The target was a DUF7793 domain-containing protein.

Target sequence: MSEHRTPTSDARGEITGEKFRIWLRPDGVVEIAWAPHVPSGLEDARAVITAMSELTGGRAAPLLVHTTDAGPQDRAARMEFIRRQEVVAAVALVVGNPLSRMMATFFINVSRPDVPIRLFEDEVAAVAWLRGHLV

Starting antibody Fv, with its heavy (HC) and light (LC) chains each numbered sequentially: VH: EVQLVESGGGLVQPGGSLKLSCAASGFTFSDYRMNWVRQAPGKGLEWVARILTKDQMYDTYYADSVKDRFTISRDDSKNTAYLQMNNLKTEDTAVYYCARDYEERVASLAYWGQGTLVTVSS VL: QTVVTQEPSLTVSPGGTVTLTCGSSTGAVTGGHNPNWVQQKPGQAPRGLIGSRNTRFSGTPARFSGSLLGGKAALTLSGVQPEDEAEYYCLLRLGVKFVFGGGTKLTVL

The predicted pose of the binder on its target:
């Protein structure tokens, strides 16, 4: 039951779920921030995908992901993101330390996503790269 | 008017190499992603390779059937895209088209060249 | 590997209406797949007709329209003309890759 909790939105178009916040930035980039150290599973992946589709009206959009202090993501969650990767135009993973860099690199190598995906230490550089993928 | 002109096709033996060129005019070449698409005789279209713009780090992507054998590249100063084809197989026999990408600010292939024929035969 | 499926052939009378479909083996076709349509007449190079969001490219007659129907991309021709006899390819974005459908041969009789 708790895995089916529907995220709520605020007046600014931010959608807040139990484990994440996600919003459409004025520049057209979707940004997601996970709660620190919280594991994510299949239903969390589905909630993020639903939220993205609501924010974008069903169009693909560039996604900015903060990975510092990210919790583990199980196989079912990773496979659901791969199955629905058409909801993103590109993914920038902002890594804040060597551990988060290792985890992001592992995700890319194991999951082998079919969307443009890059690691960045600098959020400004990440957004600049993502803006080349705007609609 | 947008123009794309492919060249460099010809007859080659299995295991050989060819380099195709796609000369572009009528638009700001450096603003657009470029693709190669091929069509075997009597068959449908098959996407081969894609190269993004400078702002996207010139990232390249390939169909599984050509990965590690073909290399797409571009020279924005010459308004030209290239396809280096190595270790060619008879299955690579096709007309090769280049196509401009990023129509309507999304991945769409509106403008195509007339194609260049590559024949891989003993 | 994802297969993009189109009707192999369709026949329509001049002035008639026909709808071509484009499905994906991995699930429903959504706006995120950026479905777009390419026309190829016999002996000619392909040309784009309709991009994503049902936008007609320059030179595409108004009788061509694109949509999403029942989990598939669709190309509808209303008031078909003899010169519309061609092969029509659907193109889907699957991540960084493009995948063409097998093409629909449209015969106008």
């Amino acid at each position: 039951m708790s895995e089916h909790r529907t995220p709520t939105s605020d007046a600014r178009g931010e959608i807040t779920g139990e484990k994440f916040r996600i919003w459409l930035r004025p520049d057209g980039v979707v940004e997601i921030a996970w709660a620190p150290h919280v594991p994510s599973g299949l239903e969390d992946a589905r909630a993020v995908i639903t939220a993205m589709s609501e924010l974008t009206g069903g169009r693909a959009a560039p996604l900015l992901v903060h990975t510092t202090d990210a919790g583990p993501q199980d196989r079912a969650a990773r496979m659901e993101f791969i199955r629905r990767q058409e909801v993103v135009a590109a993914v920038a993973l902002v890594v804040g330390n060597p551990l988060s860099r290792m985890m992001a690199t592992f995700f890319i190598n194991v999951s082998r996503p079919d969307v443009p995906i890059r690691l960045f230490e600098d959020e400004v550089a990440a957004v600049a790269w993502l803006r080349g993928h705007l609609v | 008017e947008v123009q794309l002109v492919e060249s460099g096709g010809g007859l080659v033996q299995p295991g050989g190499s060819l380099k195709l060129s796609c000369a572009a005019s009528g638009f700001t070449f450096s603003d657009y992603r470029m693709n190669w698409v091929r069509q075997a005789p009597g068959k449908g279209l098959e996407w081969v390779a894609r190269i993004l713009t400078k702002d996207q780090m010139y990232d390249t992507y390939y169909a599984d059937s050509v990965k590690d054998r073909f290399t797409i590249s571009r020279d924005d100063s010459k308004n030209t895209a290239y396809l280096q084809m190595n270790n060619l197989k008879t299955e690579d026999t096709a007309v090769y088209y280049c196509a401009r990408d990023y129509e309507e600010r999304v991945a769409s292939l509106a403008y195509w060249g007339q194609g260049t024929l590559v024949t891989v035969s003993s | 590997q994802t297969v993009v499926t189109q009707e192999p052939s369709l026949t329509v009378s001049p002035g008639g209406t026909v709808t071509l479909t484009c499905g994906s083996s991995t699930g429903a076709v959504t706006g995120g797949h950026n479905p777009n349509w390419v026309q190829q007449k016999p002996g000619q190079a392909p040309r784009g007709l309709i991009g994503s969001r049902n936008t007609r490219f320059s030179g595409t007659p108004a009788r061509f329209s694109g949509s999403l129907l029942g989990g598939k991309a669709a190309l509808t021709l209303s008031g078909v003309q003899p010169e519309d006899e061609a092969e029509y390819y659907c193109l889907l974005r699957l991540g960084v890759k493009f995948v063409f459908g097998g093409g629909t041969k449209l015969t106008v009789l």

All structures and binding outcomes here were computed, and none was measured in an experiment.

## Trial 1: LC G95Y

LC G95Y put an aromatic ring in CDR-L3, where the glycine had only grazed target D114 and V115. The predicted effect was negative, and the starting design remained the current lead. The variant had no reliable pose, though one possibility is that tyrosine crowded the neighbouring target loop.

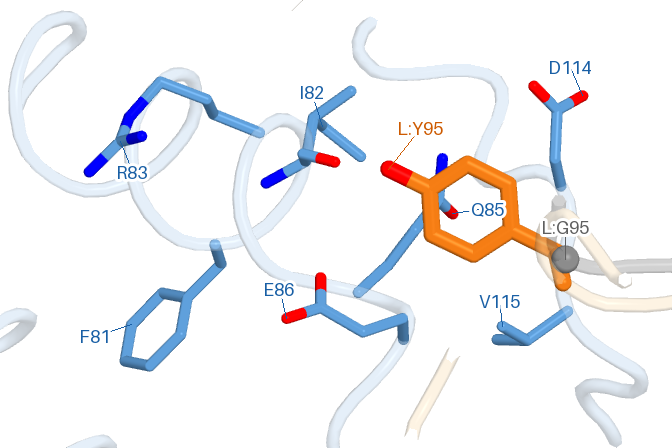
LC G95Y overlaid on the earlier pose, with the old residue in gray, the new one in orange, and target residues including Q85, E86, D114 and V115 in blue. Only one of the repeated predictions is pictured each time, with dashes for its possible hydrogen bonds; the description keeps to bonds found in a majority of the models.

## Trial 2: HC R105L

HC R105, in CDR-H3, was in marginal contact with target L134 and V135 before its mutation to leucine. Computed binding went down, and the mutation was dropped. No dependable complex emerged to explain why, but hydrophobic neighbours were evidently not enough to favor leucine.

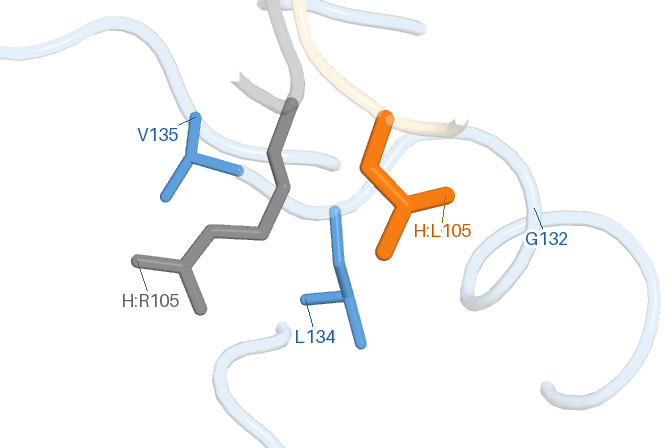
HC R105L placed on the earlier pose, beside target G132, L134 and V135.

## Trial 3: LC V96T

LC V96T exchanged a methyl group for a hydroxyl in CDR-L3. The valine had rested against target D114, V115 and P116, with a backbone-to-backbone hydrogen bond to D114.

The result was a predicted gain, and this variant became the current lead. Threonine kept the backbone bond and the packing against V115 and P116, and added a hydrogen bond to D114. Elsewhere, LC R53 gained a hydrogen bond to the backbone of target V135. Threonine probably suited the site because it preserved valine's branched shape while offering the aspartate a polar partner.

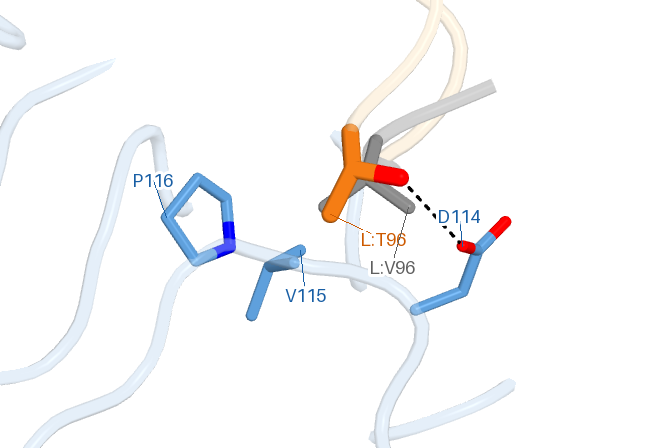
LC V96T with target D114, V115 and P116.

## Trial 4: LC N34P

Proline replaced LC N34, a CDR-L1 residue that lay against target V135. A large predicted loss followed, so the asparagine stayed. The variant could not be placed with confidence. Proline restricts the backbone and removes its amide hydrogen, which may have distorted the loop.

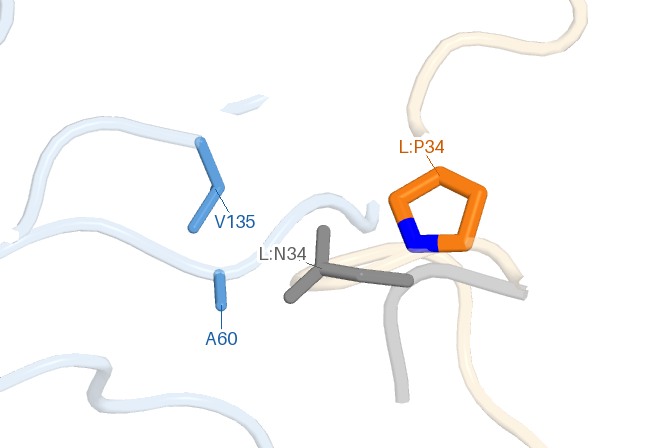
LC N34P superimposed on the earlier pose, near target A60 and V135.

## Trial 5: HC R33E

HC R33E reversed a charge in CDR-H1, where the arginine hydrogen-bonded to the backbone of target G132 and L134. Computed binding fell sharply, and the current lead was kept. Although there was no trustworthy pose to inspect, the chemistry suggested a cause: backbone carbonyls need a hydrogen-bond donor, which arginine supplies and glutamate does not.

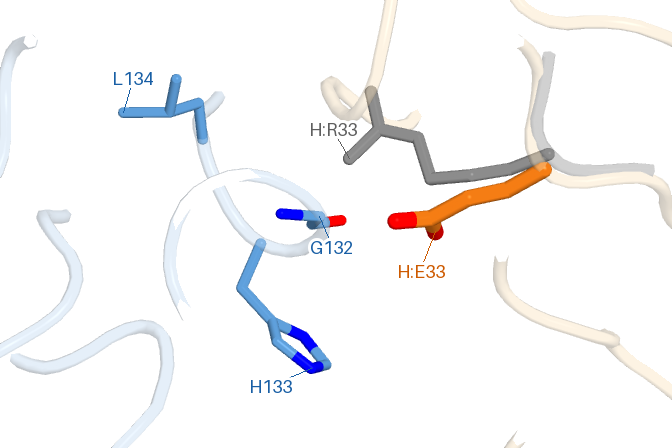
HC R33E set onto the earlier pose, with target G132, H133 and L134.

## Trial 6: LC G95H

LC G95, still just brushing target D114 and V115, was mutated to histidine. The predicted effect was strongly negative, and glycine was retained. The binding geometry was uncertain. As with tyrosine, the ring may have lacked room, or CDR-L3 may have needed a backbone conformation that glycine adopts more easily.

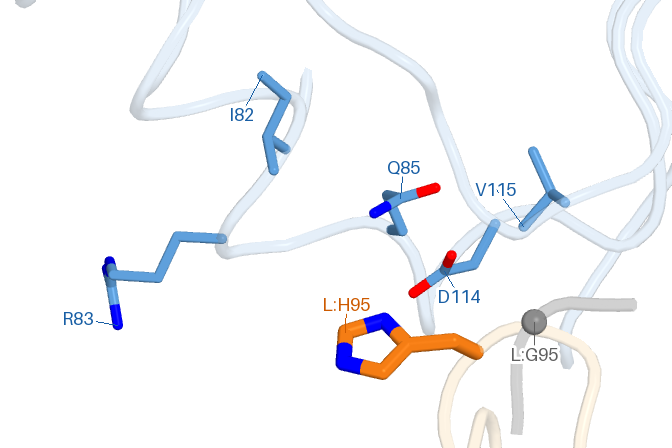
LC G95H among target I82, R83, Q85, D114 and V115.

## Trial 7: HC Q56L

In CDR-H2, HC Q56L swapped a polar side chain for a hydrophobic one of similar size. The glutamine had leaned on target G132, near the end of a helix.

This trial gave a predicted loss and was not carried forward. Leucine touched both G132 and H133, and LC T96 picked up packing against target D114, so the contacts did not explain the result. A bulky, branched side chain may have fitted awkwardly so close to the helix.

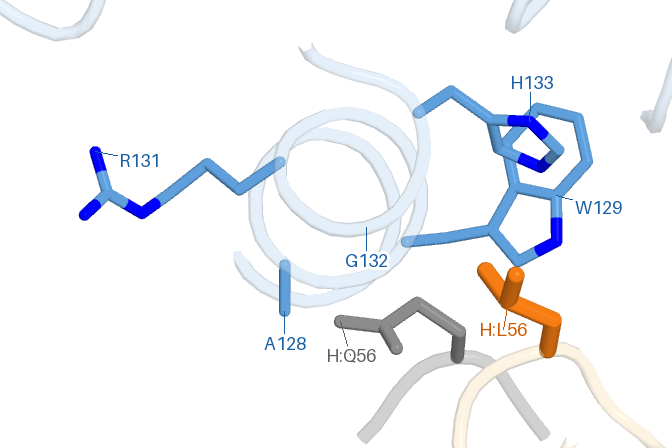
HC Q56L beside target A128, W129, R131, G132 and H133.

## Trial 8: HC M57E

HC M57E introduced an acid at a CDR-H2 position that nestled against target R118 and W129. Computed binding went down steeply, leaving the current lead unchanged. Despite the nearby arginine, no convincing pose formed. The site probably needed a nonpolar surface against the tryptophan, and R118 already had an acidic partner in HC D59.

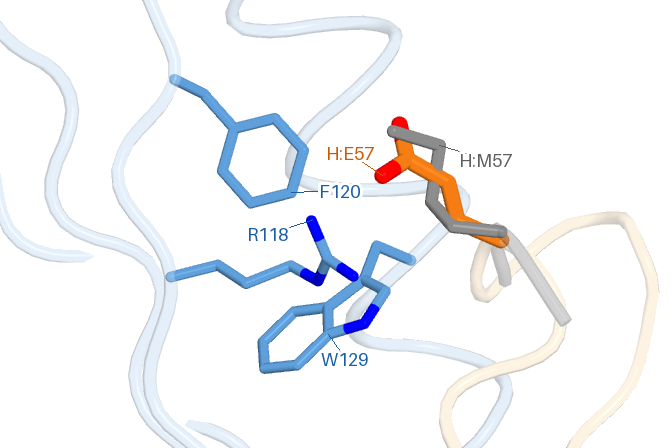
HC M57E overlaid on the earlier pose, with target R118, F120 and W129.

## Trial 9: LC G31Q

LC G31 in CDR-L1, which skimmed target G58, R59 and A60, became glutamine. The predicted effect was negative, and the mutation was set aside. Glutamine made only faint contact with G58 and R59, while LC R53 lost its hydrogen bond to the backbone of target V135. The longer side chain seemed to disturb its surroundings without adding anything useful.

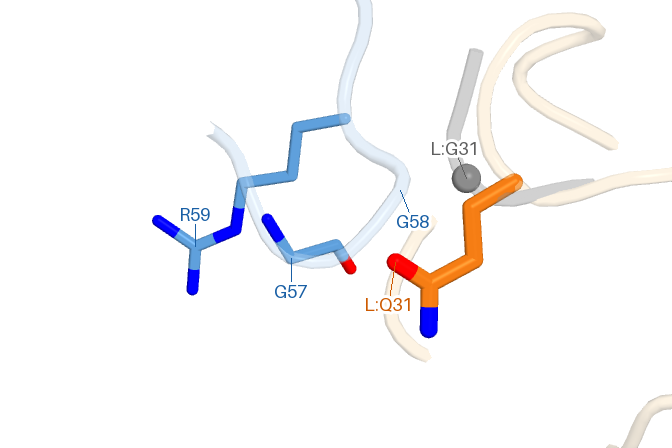
LC G31Q next to target G57, G58 and R59.

## Trial 10: HC R105L

HC R105L was tried again, now with LC T96 present. In this lead, the arginine lay against target L134 and close to the like charge of target R131.

The predicted loss was large, and arginine stayed. Relieving the repulsion might have been expected to help, but the variant again lacked a reliable pose. Arginine's reach or polarity may have supported CDR-H3 in a way the contacts did not reveal.

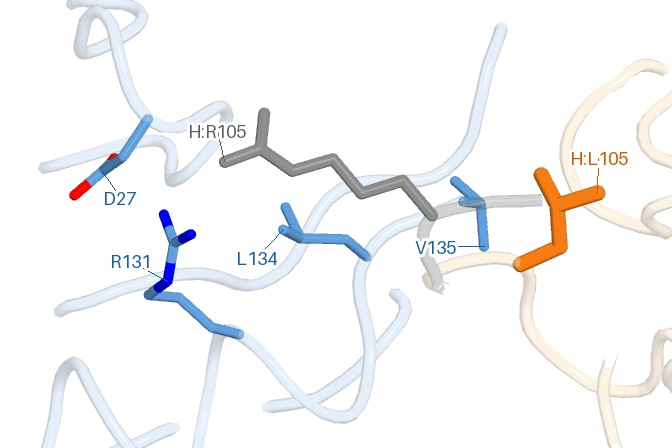
HC R105L with target D27, R131, L134 and V135.

## Trial 11: LC G95E

LC G95E placed a carboxylate where glycine had lightly touched target D114 and V115. Computed binding dropped far below that of the current lead, which was kept. No pose was well defined. Repulsion from D114 could have contributed, but the losses with tyrosine and histidine pointed to a shared problem of space or backbone geometry.

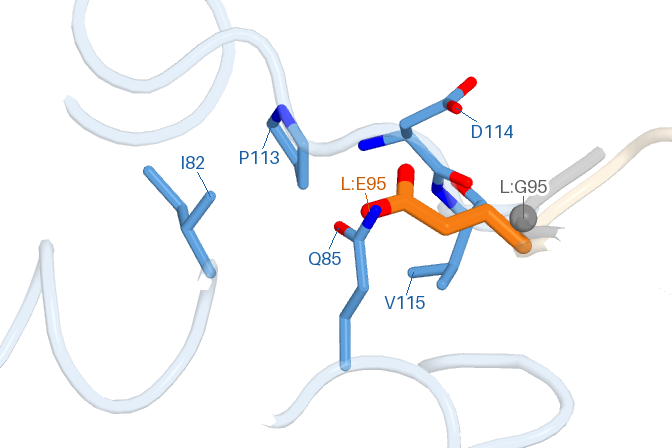
LC G95E placed on the earlier pose, near target I82, Q85, P113, D114 and V115.

## Trial 12: HC Q56A

HC Q56A trimmed the glutamine resting on target G132 to a methyl side chain. A large predicted gain made this the current lead, with LC V96T carried along.

Alanine kept the contact with G132, while a salt bridge between LC K97 and target D114 disappeared, so the contacts alone did not account for the gain. Taken with the leucine result, it suggested that a small residue let CDR-H2 sit more comfortably against the helix.

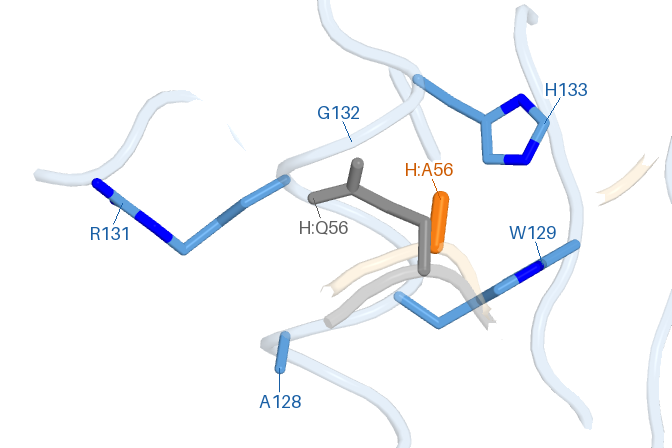
HC Q56A alongside target A128, W129, R131, G132 and H133.

## Trial 13: HC R33S

Serine took the place of HC R33, which still hydrogen-bonded to the backbone of target G132 and L134. The predicted effect was strongly negative, and the mutation was discarded. The complex could not be modelled reliably. Serine can donate a hydrogen bond but was probably too short, so both mutations at this position were consistent with a need for a long donor.

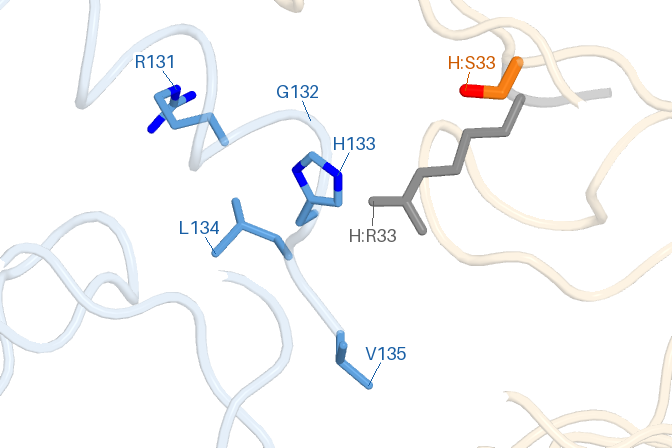
HC R33S facing target R131 through V135.

## Trial 14: HC D55E

HC D55E lengthened an acidic CDR-H2 side chain by one methylene. The aspartate had scarcely reached target A128 and W129.

Computed binding went up, and the mutation joined the current lead. Glutamate settled against target A128 and R131 and formed a salt bridge with R131. The extra length likely brought the same charge within range of the arginine.

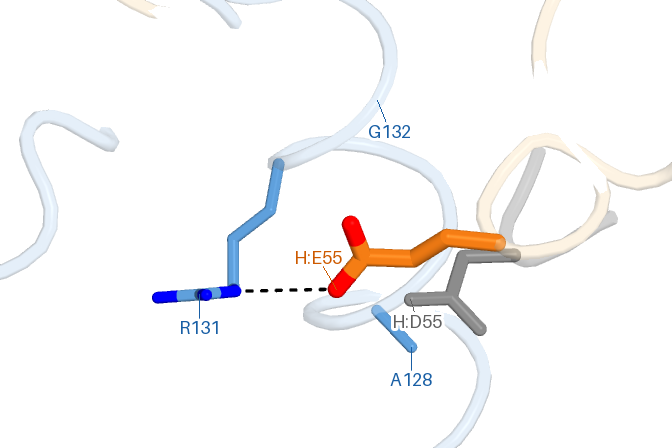
HC D55E with target A128, R131 and G132.

## Trial 15: LC N34Y

LC N34, by then only in glancing contact with target V135, was mutated to tyrosine. The outcome was a large predicted loss, and the current lead stood. With no credible pose, the cause remained uncertain. Together with proline, tyrosine suggested that CDR-L1 depended on the size and backbone preferences of asparagine here.

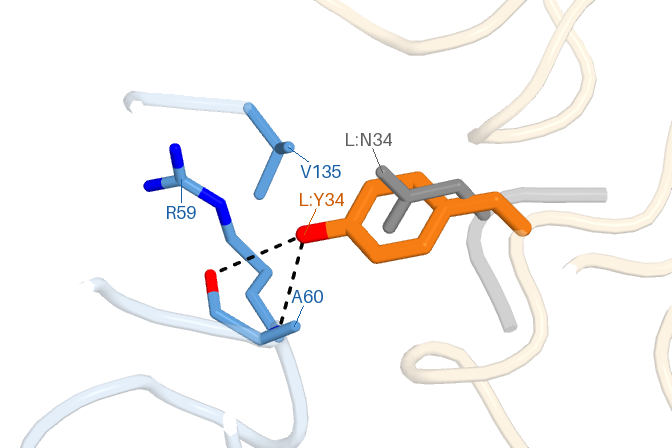
LC N34Y near target R59, A60 and V135.

## The final design

The best design combined LC V96T, HC Q56A and HC D55E. It showed a large predicted gain over the start, and its interface was modelled with confidence.

Final sequences: VH: EVQLVESGGGLVQPGGSLKLSCAASGFTFSDYRMNWVRQAPGKGLEWVARILTKEAMYDTYYADSVKDRFTISRDDSKNTAYLQMNNLKTEDTAVYYCARDYEERVASLAYWGQGTLVTVSS VL: QTVVTQEPSLTVSPGGTVTLTCGSSTGAVTGGHNPNWVQQKPGQAPRGLIGSRNTRFSGTPARFSGSLLGGKAALTLSGVQPEDEAEYYCLLRLGTKFVFGGGTKLTVL

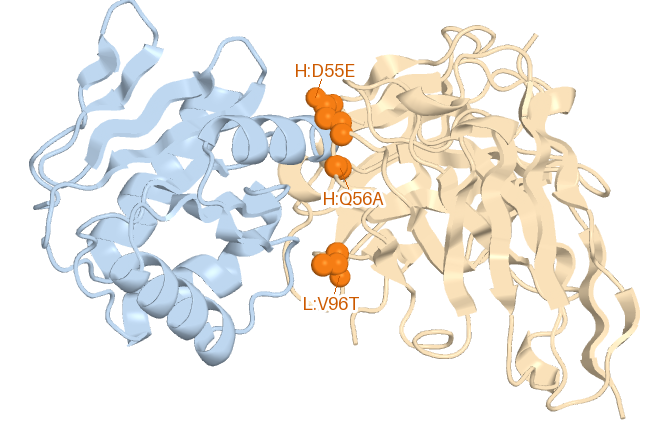
The whole final complex, with the target in pale blue, the binder in pale orange and the side chains that differ from the start as orange spheres.

## What the predictions favored

Along the target's last helix and the tail after it, the predictions favored a long donor at HC 33, where arginine bonded to the backbone of G132 and L134. They preferred glutamate at HC 55 to reach target R131, and a small alanine at HC 56 against G132. Nonpolar HC M57 covered target R118, F120 and W129, while acidic HC D59 paired with R118 and hydrogen-bonded to W129. HC L52, Y61 and A107 added packing around target H133, P116 and V135, although these positions, like HC D59, were never varied.

Against the target's D114 to P116 loop, the preferred residue at LC 96 was threonine, which could both pack and hydrogen-bond. Other light-chain contacts went untested: LC T30 and H33 met target E86, LC R93 bonded to the backbone of E86 and V88, and LC G32 made a backbone hydrogen bond with G58. LC R53 lay against target R59 despite their like charges.

The predictions argued against shortening HC R33 or reversing its charge, putting an acid at HC 57, or using leucine at HC 56 or 105. They also favored keeping glycine at LC 31 and 95, and asparagine over proline or tyrosine at LC 34. Those light-chain residues made little contact with the target, yet every replacement tried lowered computed binding.